# Design review: a nanobody against protease inhibitor Inh

The target was protease inhibitor Inh from Sphingomonadales.

Target sequence: MAGATSGQVSEAPDAVPSVESSWFEGRWTFADENCDLPSNWTLIGGGNFVSEDLTGTWQWDGEKLVLNLVDLALDEETGEAGGRFQMEGPVMVVGSDQITLFVEPDIYILNRCPS

Starting nanobody, numbered sequentially along the chain: EVQLVESGGGLVQPGRSLTLSCAASGFVFRLSAMGWYRQAPGKQRELVAAIRLTTRNYADSVKGRFTISRDNAKNSIYLQMNSLRPEDTALYYCALSRFSSSGYSESDYAYWGQGTQVTVSS

Modelled complex:
């Protein structure tokens, strides 16, 4: 058995990236999209987040990427701007240019865009 | 690949109600828009209703009568159609945008179901 004292092997060291917040800065696009699409995410130094229909903040707390977002679209049911919501979860870093963001039950694979 | 399967269509009398369902399979981002379009014989396909995370859009002709809803755990949307009229007769399509597209234009939708027929007739 390749486990800890409680009988399981933890992959935490391999699954928890050792990067600073600044590593996440830049433009990111979803898998199977390209960097010219307005849907890509821009993570700005200092914590601002921008994309086509979303704005807000991002932070890396050393374990999770946390996005606090505002939907800029108008809700025709209420006549008001869309709401606030949060996405947060662990990140798996693949090389220097790809992350998988785990926001249960979903995963989001993002590729870093060239500067 | 994402696949969309509509259900719930049928023949109903004017003034009655019907609920359409659409289930998506494969990878579906919570940020993607989903929507209902319809096409009557001889007419262009038109938006009926669309839903994103926090926002909903409706064609003017269905406001107050139709309600769109989404169940993210099941990757499904629903269209509650009340006070049905003969002009609501059409083939109703479920559609899904790729990733975080806005979902306000028909061209934003990359995935389409085969449709479910709604016929409103005496």
């Amino acid at each position: 058995m390749a486990g800890a004292t409680s009988g399981q092997v933890s992959e935490a060291p391999d699954a928890v990236p050792s990067v600073e917040s600044s590593w996440f800065e830049g433009r990111w696009t979803f898998a199977d999209e390209n960097c010219d699409l307005p849907s890509n995410w821009t993570l700005i130094g200092g914590g601002n987040f921008v994309s086509e229909d979303l704005t807000g903040t991002w932070q890396w707390d050393g374990e999770k990427l946390v996005l606090n977002l505002v939907d800029l679209a108008l809700d025709e049911e209420t006549g008001e701007a869309g709401g606030r919501f949060q996405m947060e979860g662990p990140v798996m870093v693949v090389g220097s240019d790809q992350i998988t963001l785990f926001v249960e039950p979903d995963i989001y694979i993002l590729n870093r865009c060239p500067s | 690949e994402v696949q969309l399967v509509e259900s719930g269509g049928g023949l109903v009398q004017p003034g009655r109600s019907l609920t359409l369902s659409c289930a998506a399979s494969g990878f579906v981002f919570r940020l993607s828009a989903m929507g209902w379009y319809r096409q009557a014989p001889g007419k262009q396909r038109e938006l009926v209703a669309a839903i994103r995370l926090t926002t909903r859009n409706y064609a003017d002709s269905v406001k107050g009568r139709f309600t769109i809803s989404r169940d993210n755990a099941k990757n499904s949307i629903y269209l509650q159609m009340n006070s049905l009229r003969p002009e609501d007769t059409a083939l109703y399509y479920c559609a899904l945008s790729r990733f975080s597209s806005s979902g306000y234009s028909e061209s934003d939708y990359a995935y389409w179901g085969q449709g479910t027929q709604v016929t409103v007739s005496s």

All structures were computed rather than measured, so every binding effect is a prediction.

## Round 1: R30H, R56W, N57H

With R30H, R56W and N57H, predicted affinity diminished versus the starting design. The binder's R30 in CDR1 and R56 in CDR2 had formed salt bridges with target D106 and D75, respectively, while N57 hydrogen-bonded to target E76. The variant could not be placed reliably. Removing positive charge beside these acids was a plausible cause.

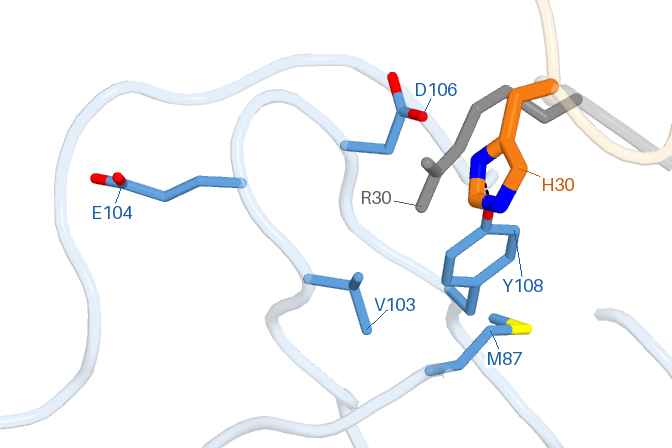
R30H, with the old side chain gray, the new one orange, and target residues including E104, D106 and Y108 blue. Each close-up shows one of several predicted models, with close polar atoms joined by dashes; some don't hold up in repeat predictions, and the text doesn't count them.

## Round 2: L31H

Here L31H lowered predicted binding. The CDR1 leucine had rested against target F85 and M87, and with histidine no dependable complex emerged. A polar ring probably suited this hydrophobic patch poorly.

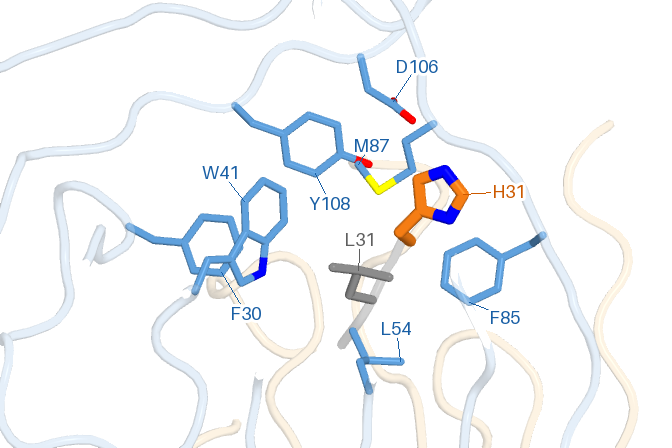
L31H near target L54, F85 and M87.

## Round 3: F29Y, R52S, Y104T

For F29Y, R52S and Y104T, the predicted outcome was a loss of affinity. Binder F29 and Y104 had only grazed the target, whereas R52 formed salt bridges with target D53 and D71. Serine could not supply that charge, making it the likeliest culprit, although the variant's placement was uncertain and no replacement was isolated.

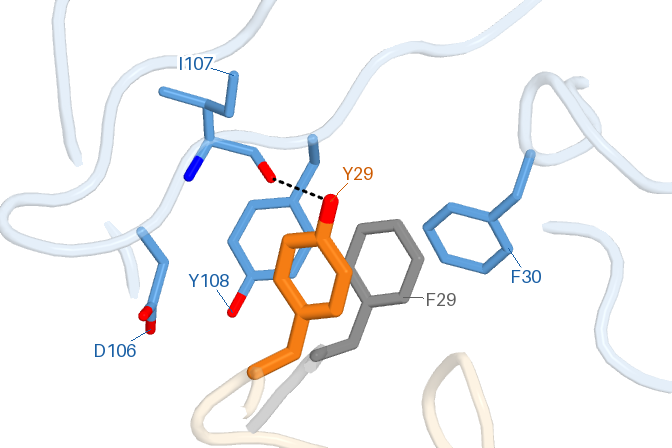
F29Y near target F30, I107 and Y108.

## Round 4: L31F, R52L, F99L

Modelled affinity fell below the incumbent's with L31F, R52L and F99L. Together they enlarged the side chain facing target F85 and M87, removed the charge paired with target D53 and D71, and took an aromatic ring away from target F30. Without a trustworthy pose, any of these could have been responsible.

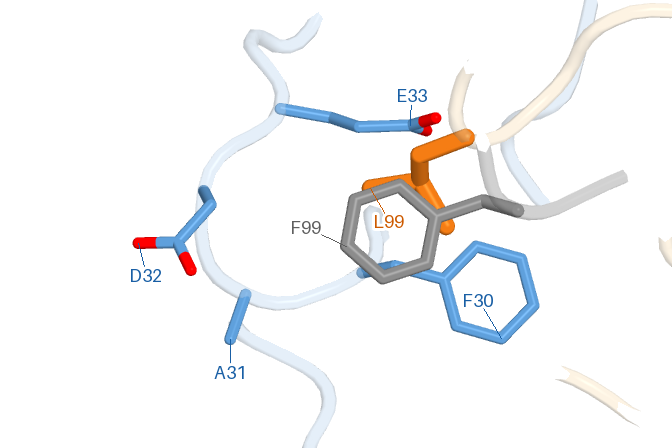
F99L, laid onto the earlier design's pose, near target F30, D32 and E33.

## Round 5: T55Y, R56K, S100L

T55Y, R56K and S100L weakened computed binding. Binder T55 and R56 had lain along the target loop from A73 to E77, with binder S100 against target F30. Lysine preserved the charge, so added bulk or altered hydrogen bonding may have mattered, but the new contacts could not be established.

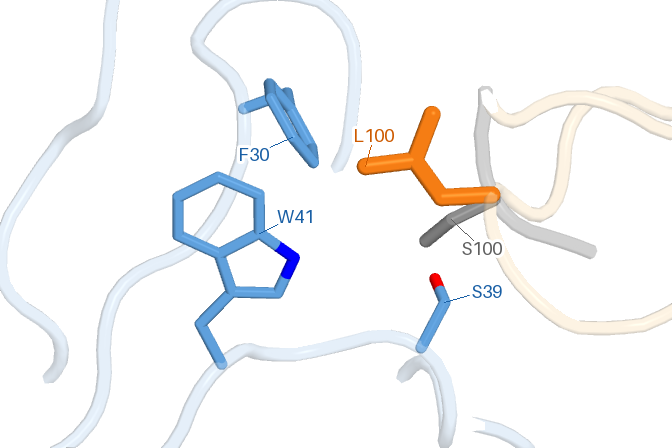
S100L near target F30, S39 and W41.

## Round 6: L53G

The prediction for L53G was a loss of affinity. The CDR2 leucine had leaned on F85 in a target strand, and the variant found no convincing placement. Glycine removed a hydrophobic side chain and may also have loosened the binder loop.

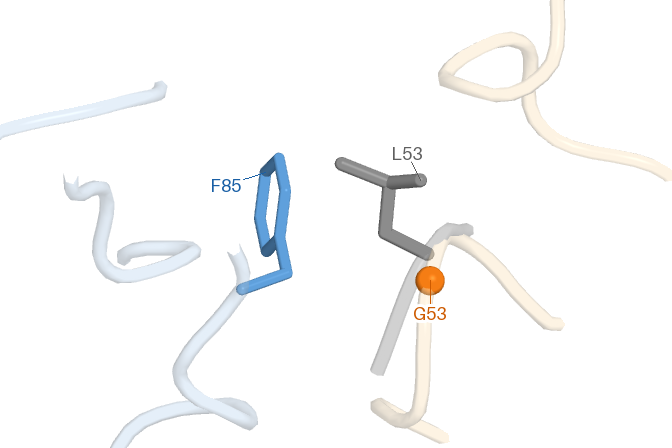
L53G beside target F85.

## Round 7: F29W, R52K, Y58F

With F29W, R52K and Y58F, predicted affinity was roughly retained. Binder W29 packed against target S6 and Y108, where phenylalanine had made little contact. Binder K52 kept the salt bridge to target D53 but not D71, and F58 lost the hydrogen bond to target E77 while still resting against it. Gains and losses may have cancelled, and the starting design remained the incumbent.

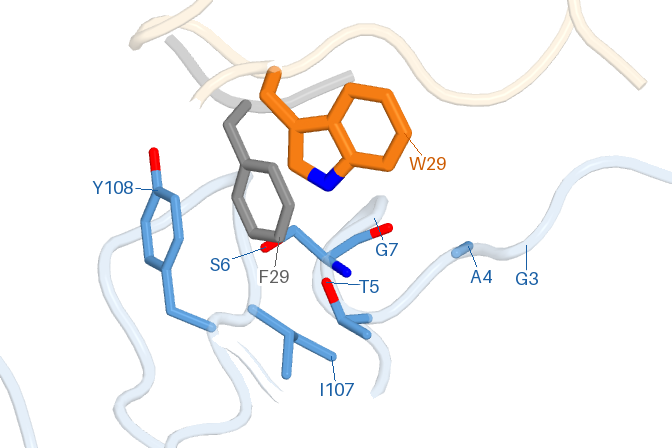
F29W near target S6, I107 and Y108.

## Round 8: F99R

Here F99R reduced expected binding. The CDR3 phenylalanine had met target F30, and the arginine variant gave no reliable pose. Despite the nearby target acids D32 and E33, positive charge apparently could not substitute for aromatic packing.

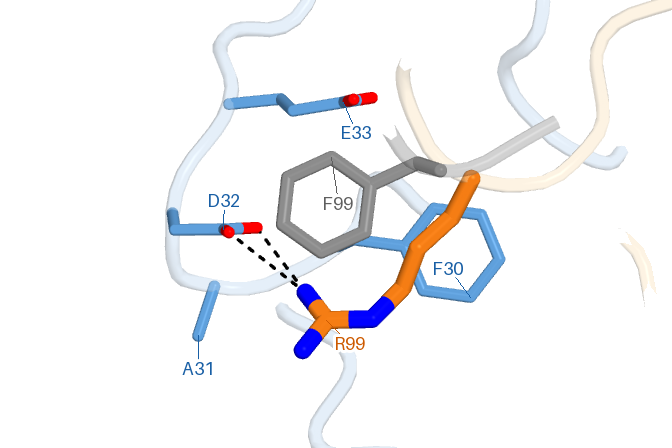
F99R near target F30, D32 and E33.

## Round 9: Y104R

For Y104R, the predicted outcome was a large gain of affinity, and the variant became the incumbent. The CDR3 tyrosine had brushed target A73; arginine made similarly faint contact with target D53, A73, L74 and E76. Elsewhere, binder F27 gained packing against target D106 and Y108, and R52 against target L54, while binder L31 lost target M87.

The arginine's own contacts did not explain so large an effect. Attraction to the acidic surroundings, or a shift in how the nanobody sat, may have contributed.

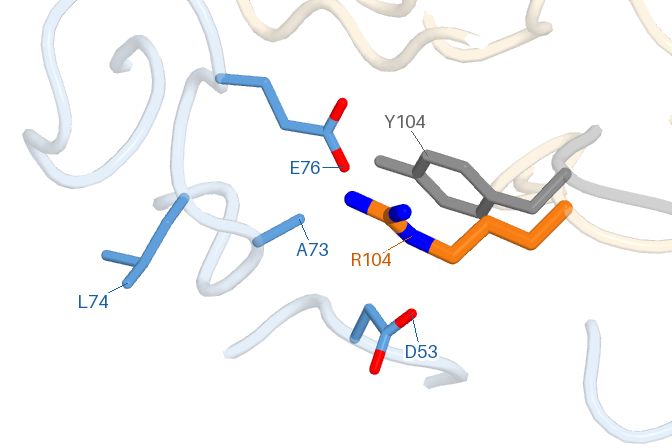
Y104R near target D53, A73, L74 and E76.

## Round 10: F99L

With F99L, computed affinity diminished versus the new incumbent. Phenylalanine had touched target A4 and F30; leucine touched target F30 and Y108. Although some contacts formed elsewhere, binder R52 lost its salt bridge to target D71, and binder F27 and R30 lost packing. A flat ring seemed to support the wider interface better than a branched chain.

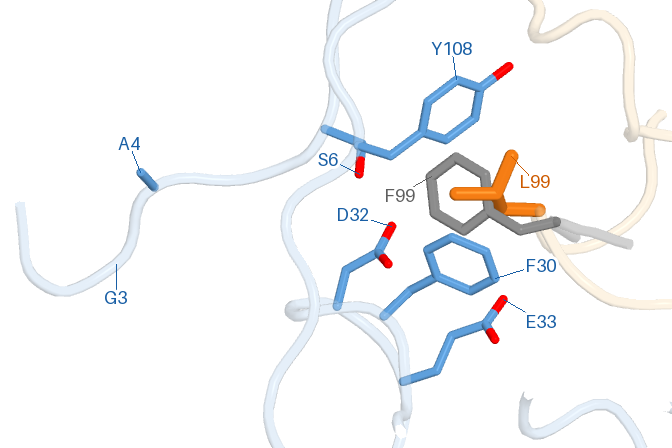
F99L near target A4, F30 and Y108.

## Round 11: F29Y, L53G, S100L

F29Y, L53G and S100L sharply lowered predicted binding. In the incumbent, binder F29 sat against target F30, M87 and Y108; tyrosine kept only Y108 and added target D106. Binder G53 gave up the packing against target G83 and F85, while L100 traded a hydrogen bond to target W41 for packing against W41 and L54. L53G had already hurt alone and probably contributed again.

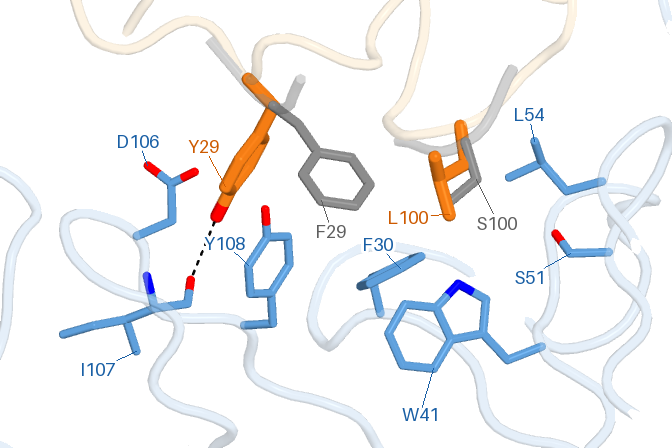
F29Y and S100L near target F30, W41, L54 and Y108.

## Round 12: R56Q

The prediction for R56Q was a large loss of affinity. Arginine had held the acidic target loop through a salt bridge to D75, backbone hydrogen bonds with D75 and E76, and packing against E77. Neutral glutamine could not form that bridge, but with no credible model of the complex, the cause remained unsettled.

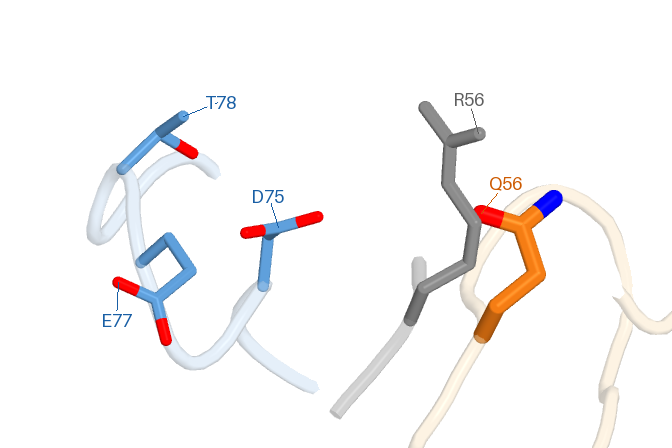
R56Q near target D75, E77 and T78.

## Round 13: T55I, F99Y, A110K

With T55I, F99Y and A110K, predicted affinity improved over the incumbent, and all three were carried forward. Binder I55 surrendered threonine's hydrogen bond to target D71 but extended its packing from target A73 and L74 to D71, D75 and G83. Binder Y99 left target A4, stayed against F30, and added packing and a backbone hydrogen bond with target E33.

Binder K110 formed a salt bridge with target D32, where alanine had made no lasting contact, and framework T67 gained a hydrogen bond to target E77. Each replacement was chemically plausible, but none could be credited separately.

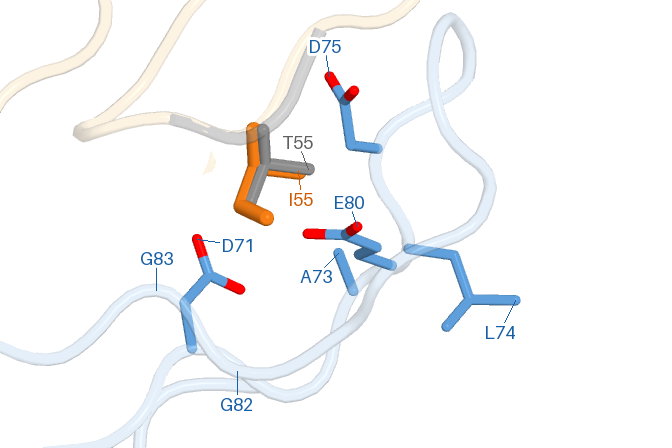
T55I near target D71, A73, L74, D75 and G83.

## Round 14: Y99I

Here Y99I lowered modelled binding. Isoleucine kept the contact with target F30 and the backbone hydrogen bond to E33, but packed against target Y108 instead of E33. Despite gains elsewhere, binder F29 lost target W41 and F85, and binder F27 lost target Y108. As with leucine, this suggested that hydrophobicity alone was insufficient at position 99.

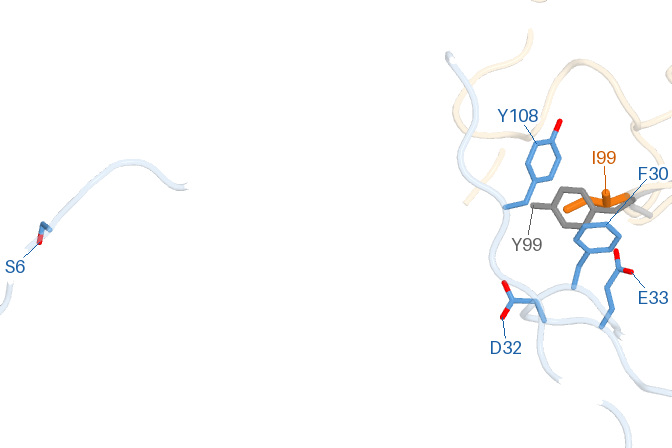
Y99I near target F30, E33 and Y108.

## Round 15: R56Y, Y99W, S102N

For R56Y, Y99W and S102N, the predicted outcome was essentially unchanged affinity, and the incumbent stayed. Binder Y56 exchanged arginine's bonds to the acidic loop for packing against target A73. Binder W99 kept tyrosine's contacts, adding target Y108 and a hydrogen bond to D32. Binder N102 kept a backbone bond to target E52 and moved its side-chain bond to D53. These additions may have offset losses, including that of binder L53 against target F85.

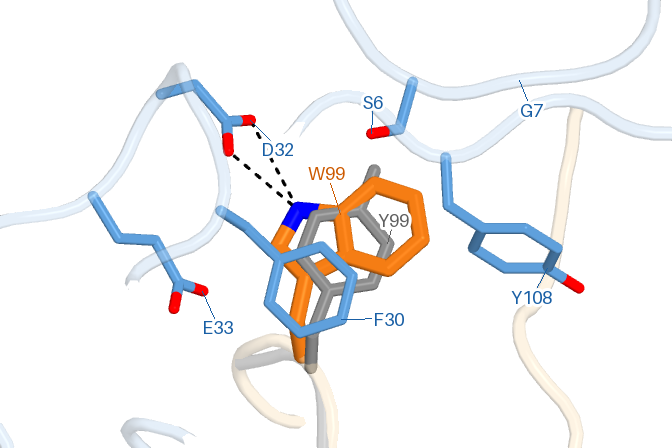
Y99W near target F30, D32, E33 and Y108.

## Round 16: R56H

With R56H, expected affinity stayed about level with the incumbent's, and the replacement was not kept. Histidine lost arginine's contacts with target D75, E76 and E77, instead hydrogen-bonding to target D71 and resting against A73. Binder R52 swapped its salt bridge with target D53 for bonds to the backbone of E52 and D53. The bridge to target D75 thus appeared dispensable when other contacts formed, so lost charge alone was unlikely to explain the glutamine result.

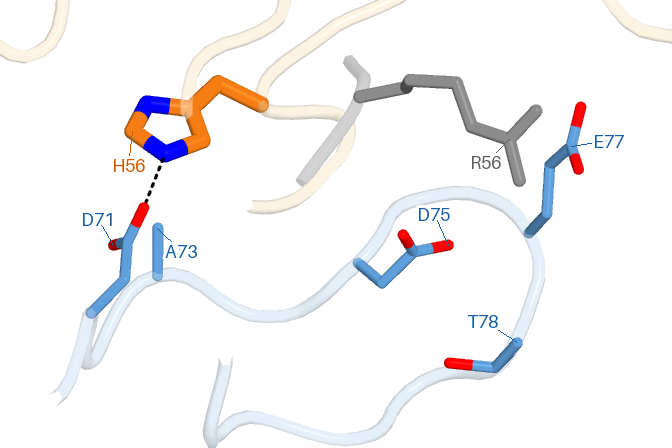
R56H near target D71, A73 and D75.

## The best design and what the predictions favored

The best design came from round 13 and carried T55I, F99Y, Y104R and A110K. Its predicted binding was far better than the starting design's, with moderate confidence in the modelled interface.

Final sequence: EVQLVESGGGLVQPGRSLTLSCAASGFVFRLSAMGWYRQAPGKQRELVAAIRLTIRNYADSVKGRFTISRDNAKNSIYLQMNSLRPEDTALYYCALSRYSSSGRSESDYKYWGQGTQVTVSS

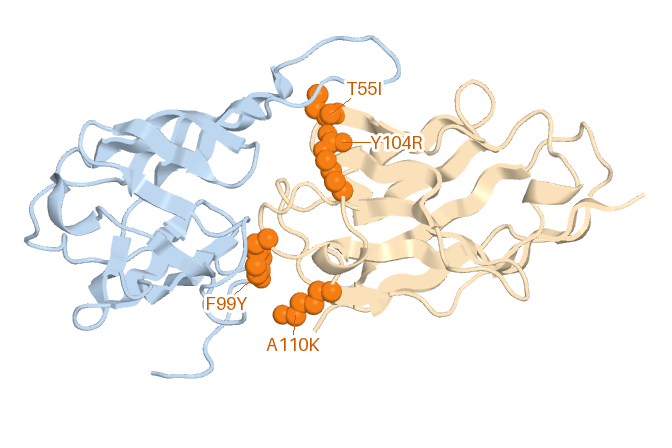
The final complex, with the target pale blue, the binder pale orange, and the side chains from T55I, F99Y, Y104R and A110K as orange spheres.

The predictions favored hydrophobic binder residues over the target's strands: F27, F29, L31 and L53 together covered target F30, W41, L54, F85, M87 and Y108. Binder position 99 did best with an aromatic ring against target F30.

Around that patch, they favored positive charge facing the target's acids. Binder R104 gave the clearest single gain, R52 paired with target D53 and D71, and K110 with target D32. Binder I55 through Y58 followed the target loop from A73 to E77, combining packing with backbone hydrogen bonds, and position 56 accepted arginine or histidine.

The binder replacements to avoid, each predicted to weaken binding on its own, were histidine at 31, glycine at 53, glutamine at 56, and leucine, isoleucine or arginine at 99. Uncharged residues at 52 also looked unfavorable, although they were tried only alongside other replacements.